Tuning a minibinder against quinol monooxygenase YgiN

The target is quinol monooxygenase YgiN from Bacillaceae: MNQNVHIFMEYKVKSGKEQLYEQTMVDIAEAMSEYGVINFRWYQAADQPNLYVELFEIPALSHYHTLKEERGSKNHPVFRKLDETIEGGLEKIHCWAFYEKTSELGY

The starting binder has 72 residues: NEQSMPDLPKISRIMKRIARSYYERNGTITDEHFREIVREVKEAAAEQGIPTYLSDEYLYQMARNIYKILKQ

Predicted starting complex, target first:
Amino acid sequence: MNQNVHIFMEYKVKSGKEQLYEQTMVDIAEAMSEYGVINFRWYQAADQPNLYVELFEIPALSHYHTLKEERGSKNHPVFRKLDETIEGGLEKIHCWAFYEKTSELGY
Amino acid sequence: NEQSMPDLPKISRIMKRIARSYYERNGTITDEHFREIVREVKEAAAEQGIPTYLSDEYLYQMARNIYKILKQ
């Protein structure tokens, strides 16, 4: 199985913490590179201003489980910075791992 | 062969070092530079006993991601 795994991370940012969150994401993106992440993008929802999504790829599903654990940990020196910005803290980061079906159809 | 999770940060650090050198010398990283970076990363990792099971295309995409970080 050689297909990259596509990861979706979703959470709400606390009202009034949006600027701090966005500044912190610079550090988060850099730290994510240590996990072999490619195509890292993140978005603010167009119709829910405090809802944010991260999208990226990793090489294997086993790497996802490690990354998910690290992203939810208050012990990681960089990822923990998000804890104060996310509504309900790091535990409220919702994660999903997917294989892209469009690429299987040759698009 | 799956790329070992503990080796990913090591490969990434090698790649960051090499990519930063290209960026500092040239002010940019061109497509040809990305290909050279991949080659140099594989050589440096091998010298350190770190297998690189990731494809050249995956390593290329890692280098592109690192370039986006360098430009911030």

All structures and binding changes here are computed predictions, not laboratory observations.

The first round mutates Y to E at position 58, in the binder's third helix. The tyrosine rests against target N4, I38, I58 and P59 and hydrogen bonds to the backbone of G36 and E57. Is the mutation positive, negative or null for predicted affinity? Strongly negative, most likely. The variant finds no reliable placement, perhaps because a charged glutamate cannot replace a ring on this largely nonpolar patch.

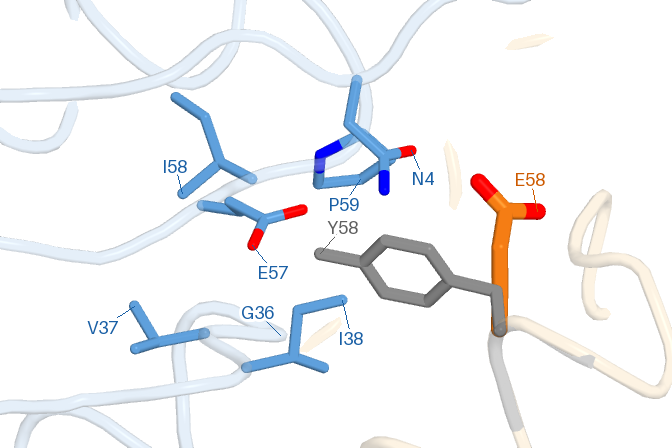
Y to E at position 58, overlaid on the earlier pose, with the old side chain gray, the new one orange and target residues, including I38 and P59, blue. Dashes in these pictures mark polar contacts in a single prediction; the text counts only contacts that most of the models share.

The starting design remains the baseline. Its loop residue L54 leans on target P59. Is L to G at position 54 an upgrade? No, it is predicted to be a major downgrade. Again no dependable bound arrangement emerges. Glycine removes the side chain and probably loosens the loop too.

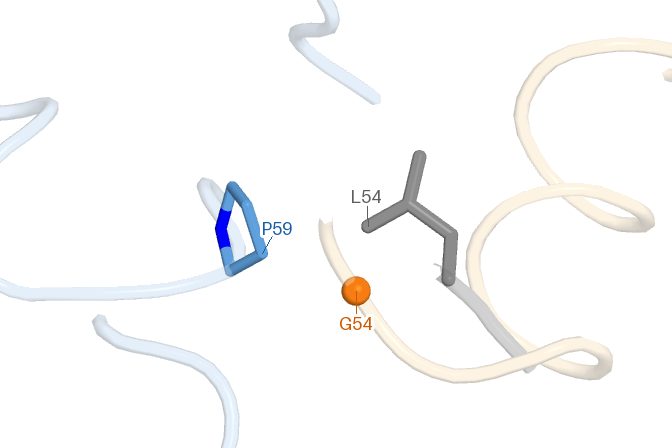
L to G at position 54, beside target P59.

Next comes L to F at position 54, replacing the same leucine against target P59. What is the expected effect on binding? It is expected to diminish. Phenylalanine still touches P59, so the contacts alone do not explain the loss.

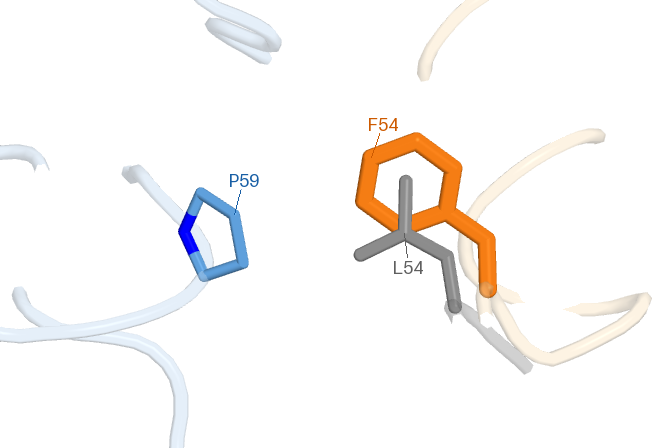
L to F at position 54, beside target P59.

Binder M62, in the third helix, lies against target G36 and I38. Does M to L at position 62 give a better, worse or equivalent binder? A worse one, by prediction. Leucine keeps those contacts, but binder R13 loses its salt bridge to target E34. Flexible, unbranched methionine may fit this surface more comfortably.

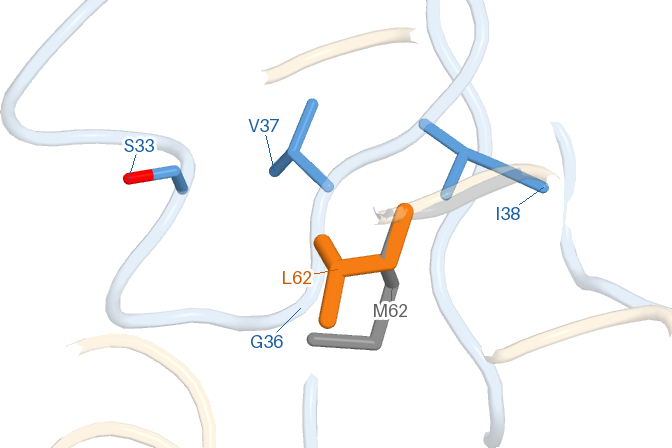
M to L at position 62, near target G36 and I38.

Binder P9, in the first helix, only grazes target E34. Does P to I at position 9 make the association less stable? No, the modelled association becomes far more stable, and this design becomes the baseline. I9 meets target Y35, binder L8 reaches target G36 and P59, and binder S12 bonds to the G36 backbone, although binder K16 loses its hydrogen bond to target S33. Removing proline may let the helix settle more closely.

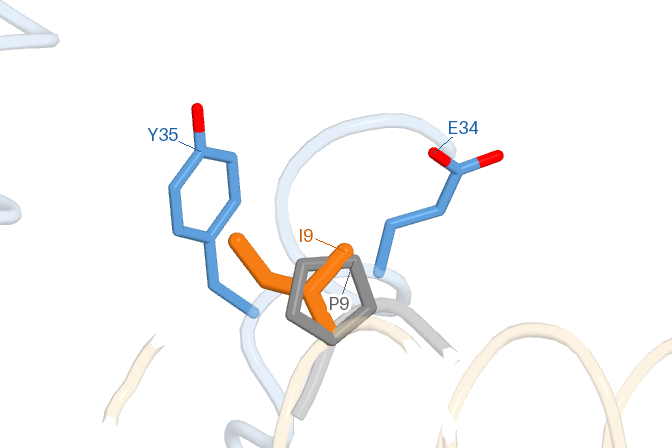
P to I at position 9, near target E34 and Y35.

With I9 in place, binder Y58 still covers target N4, I38, I58 and P59. What happens to affinity with Y to N at position 58? Predicted affinity falls. Asparagine hydrogen bonds to target N4, which apparently cannot make up for the tyrosine's lost packing and backbone bonds.

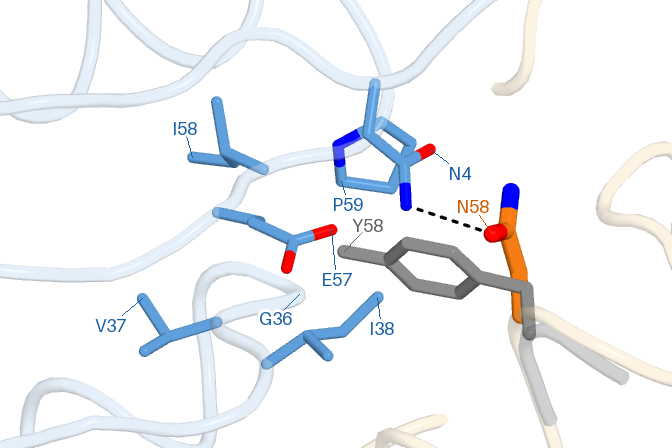
Y to N at position 58, among target N4, I38 and P59.

In the binder's first helix, L8 nestles against target Y35, G36, P59 and H63. How does L to Y at position 8 rate for affinity? Strongly negative, the prediction says. Tyrosine keeps only Y35 and H63. Binder Y53 gains a hydrogen bond to target H63, but binder E2 and Q3 let go of target A60, S62 and H63. The larger ring probably crowds the site.

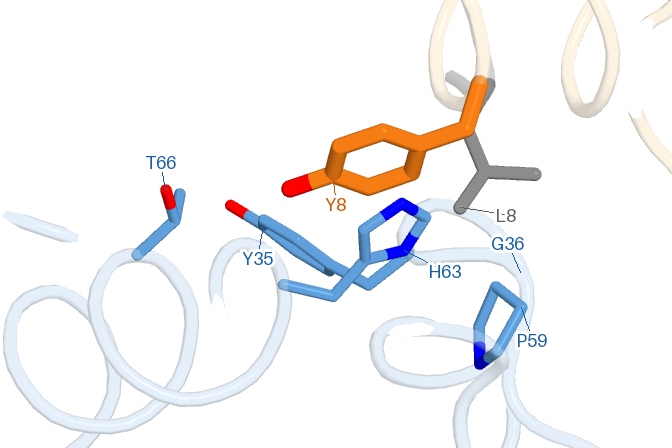
L to Y at position 8, among target Y35, P59 and H63.

Is Y to S at position 58, replacing the ring that spans target N4, I38, I58 and P59, an upgrade? No, it is a steep computed downgrade. Serine merely brushes N4 and I38, and seems too short to fill the space or reach the target backbone.

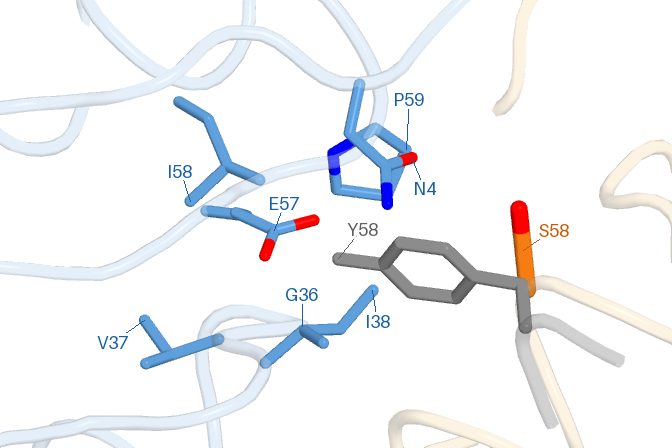
Y to S at position 58, near target N4 and I38.

Another round tries Y to D at position 58, where the tyrosine bonds to the backbone of target G36 and E57. What effect should we expect? Binding is expected to diminish greatly. Aspartate bonds to target N4, as asparagine does, yet fares worse. Its negative charge may be unwelcome near target E57, which would also fit the glutamate result.

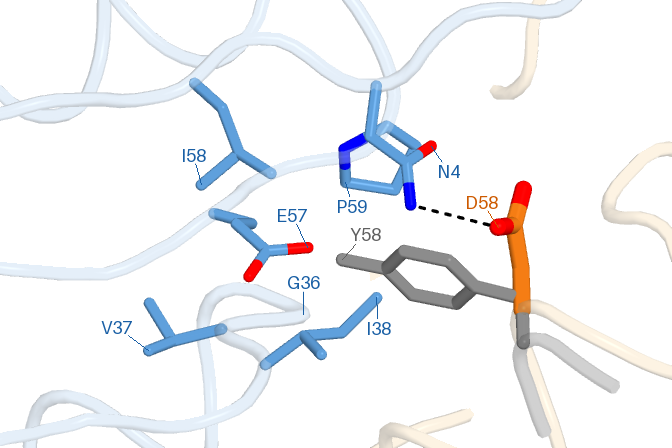
Y to D at position 58, among target N4, G36 and E57.

Binder S12, in the first helix, touches target E34 and hydrogen bonds to the backbone of E34 and G36. Is the binder better, worse or equivalent with S to Y at position 12? Worse, as modelled. Tyrosine bonds to target S33 and lies against S33 and E34, but the salt bridges from binder R13 and K16 to the target's E30 and E34 patch disappear. Its bulk may hold the helix away.

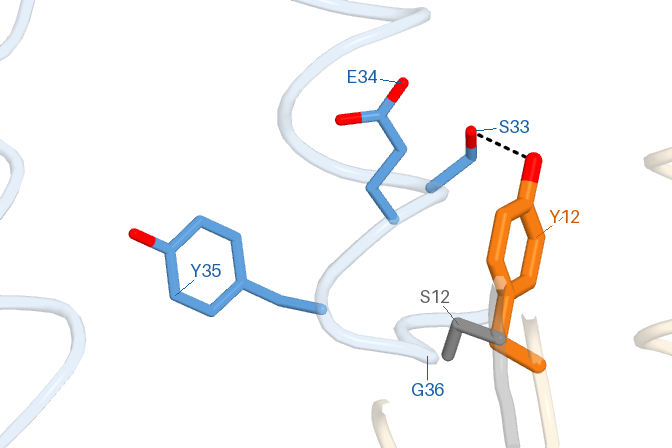
S to Y at position 12, near target S33, E34 and G36.

Does M to Y at position 62, where methionine covers target G36 and I38, destabilize the association? Yes, the predicted complex is much less stable. Tyrosine retains that packing and bonds to the target's S33 backbone, but binder S12 and Y58 lose bonds to target G36 and E57 respectively, and binder R13 loses its salt bridge. Accommodating the ring seems to disturb the wider interface.

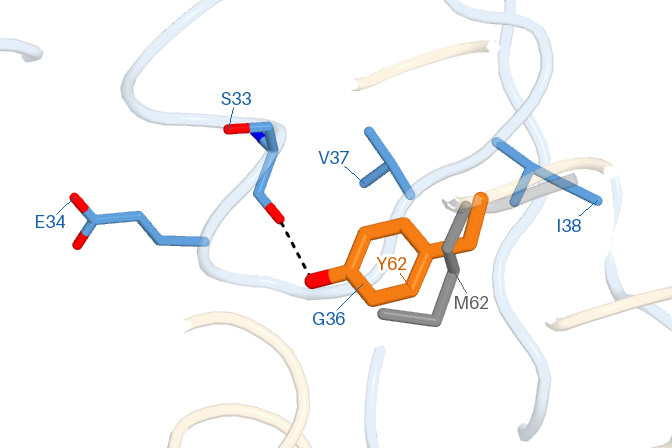
M to Y at position 62, near target S33, G36 and I38.

Binder I9 sits against target Y35. What happens to affinity with I to V at position 9? Computed affinity holds about steady, and the baseline keeps isoleucine. Valine hardly reaches target E34 and Y35, suggesting that the earlier gain owes more to removing proline than to touching Y35.

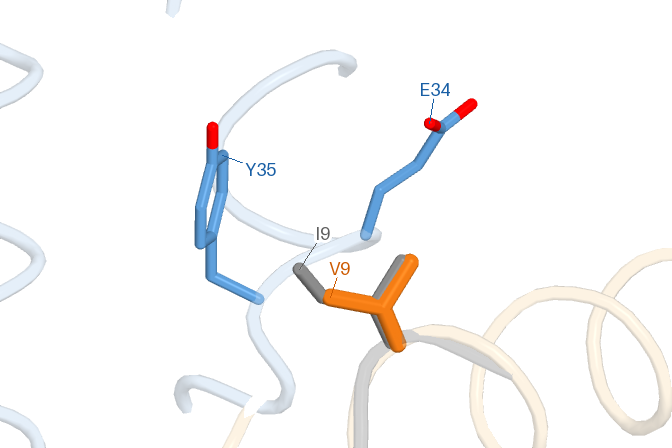
I to V at position 9, near target E34 and Y35.

Next is S to N at position 12, replacing the serine bonded to the backbone of target E34 and G36. Positive, negative or null for predicted affinity? Negative, most likely. Asparagine bonds to the target's S33 backbone instead, and salt bridges from binder R13 to target E34 and binder K16 to target E30 break. Even a modest increase in size may be too much here.

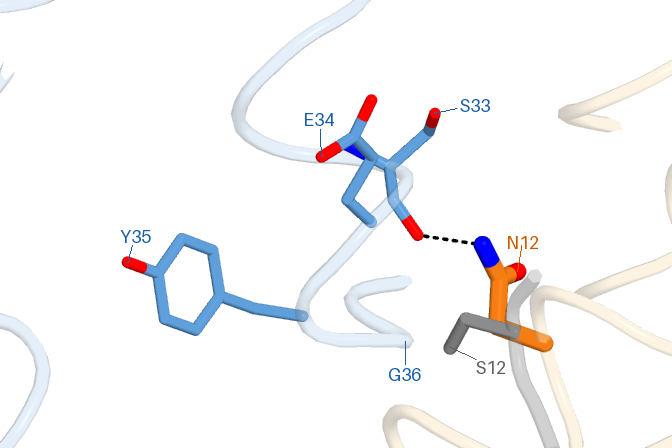
S to N at position 12, near target S33, E34 and G36.

Is M to T at position 62, exchanging the methionine on target G36 and I38, an upgrade? No, a predicted downgrade. Threonine only skims those residues, and binder Y58 loses its bond to target E57. The shorter side chain probably lacks the necessary reach.

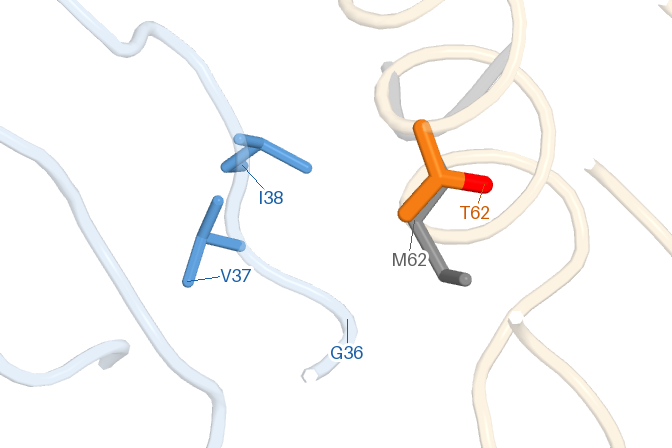
M to T at position 62, near target G36, V37 and I38.

Binder I69, late in the third helix, contacts target A29 and E30. What is I to K at position 69 expected to do to binding? Diminish it sharply. Lysine lies against E30 without forming a salt bridge and loses A29, while binder S12, R13 and M62 also shed contacts. This spot appears to prefer compact, nonpolar packing despite the nearby negative charge.

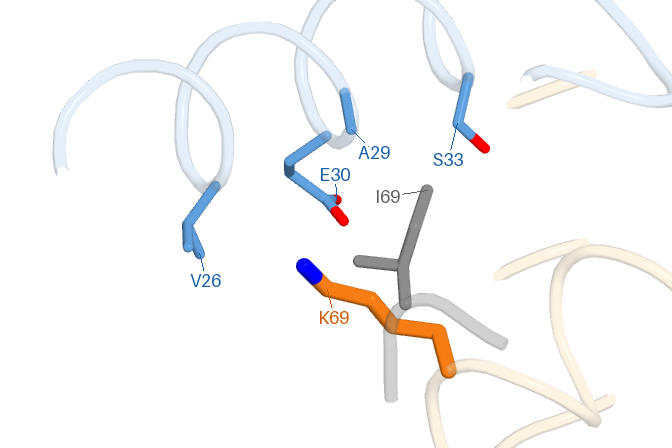
I to K at position 69, near target A29 and E30.

Binder L8 fills the space among target Y35, G36, P59 and H63. Does L to A at position 8 leave a better, worse or equivalent binder? The prediction is a worse one. Alanine makes only faint contact with H63. Given the tyrosine result, the site seems to suit a medium-sized hydrophobic residue.

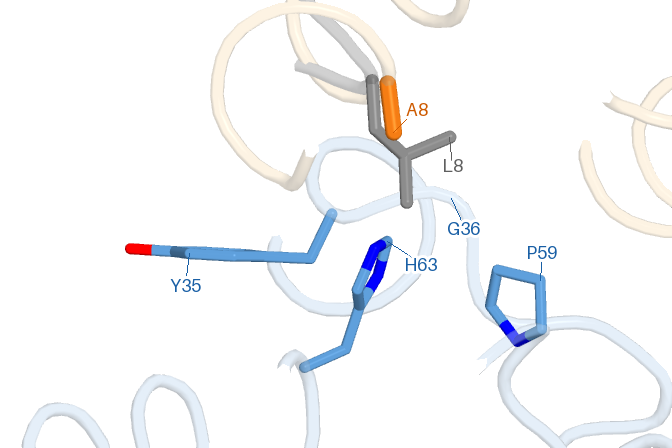
L to A at position 8, among target Y35, P59 and H63.

Does Y to R at position 58, replacing the ring on target N4, I38, I58 and P59, make the association less stable? Yes, modelled stability drops. Arginine bonds to target N4 and the G36 backbone and lies along I38 and P59, but misses I58 and E57. Its long side chain appears to be only a partial imitation of tyrosine.

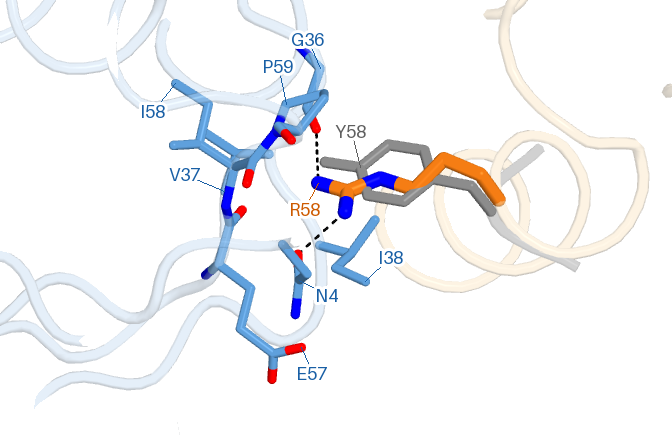
Y to R at position 58, among target N4, G36, I38 and P59.

What happens to affinity with I to V at position 69, where isoleucine meets target A29 and E30? Predicted affinity rises, and the mutation joins the baseline. Valine keeps those contacts, while binder Q72 now touches target V26 and bonds to its backbone. The smaller side chain may let the binder's tail draw closer.

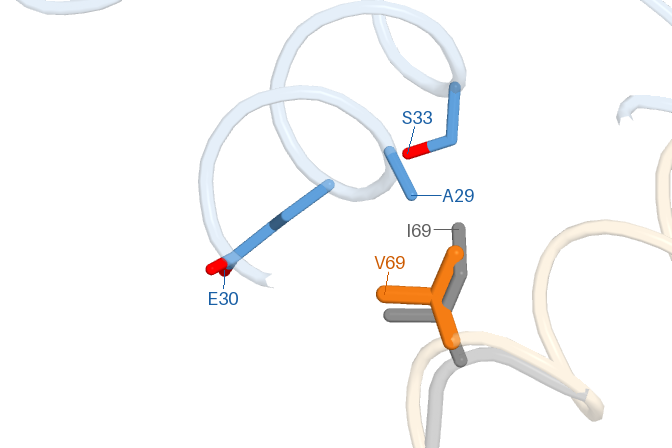
I to V at position 69, near target A29, E30 and S33.

The best design combines P to I at position 9 with I to V at position 69, and is predicted to bind far better than the start, with a confidently modelled interface: NEQSMPDLIKISRIMKRIARSYYERNGTITDEHFREIVREVKEAAAEQGIPTYLSDEYLYQMARNIYKVLKQ

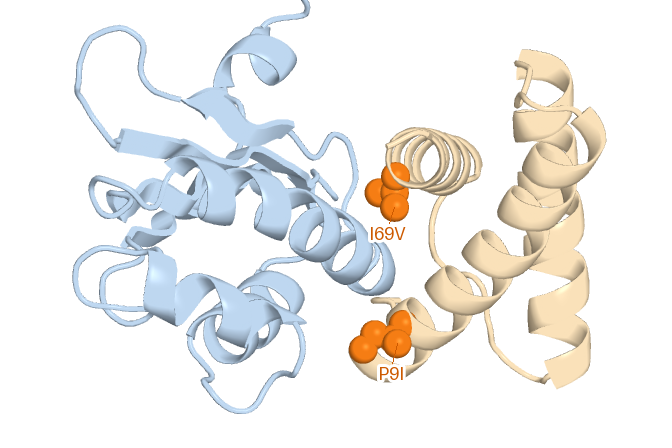
The final complex, with the target pale blue, the binder pale orange and the mutated side chains as orange spheres.

What does this target want from a binder? The predictions favor tyrosine at binder position 58, where it combines packing around target I38 and P59 with backbone hydrogen bonds. Around it, they favor closely fitted hydrophobic residues: leucine at 8 and 54, methionine at 62 and valine at 69. In the first helix, isoleucine or valine suits position 9, and a small serine at 12 appears to leave binder R13 and K16 free to pair with the target's glutamates.

The predictions argue against proline at binder position 9, glycine at 54, lysine at 69 and, among the replacements at 58, especially serine or an acidic residue. They also disfavor aromatic bulk at 8, 12, 54 and 62, and shortened side chains at 8 and 62. A new hydrogen bond often fails to repay the packing and salt bridges it displaces.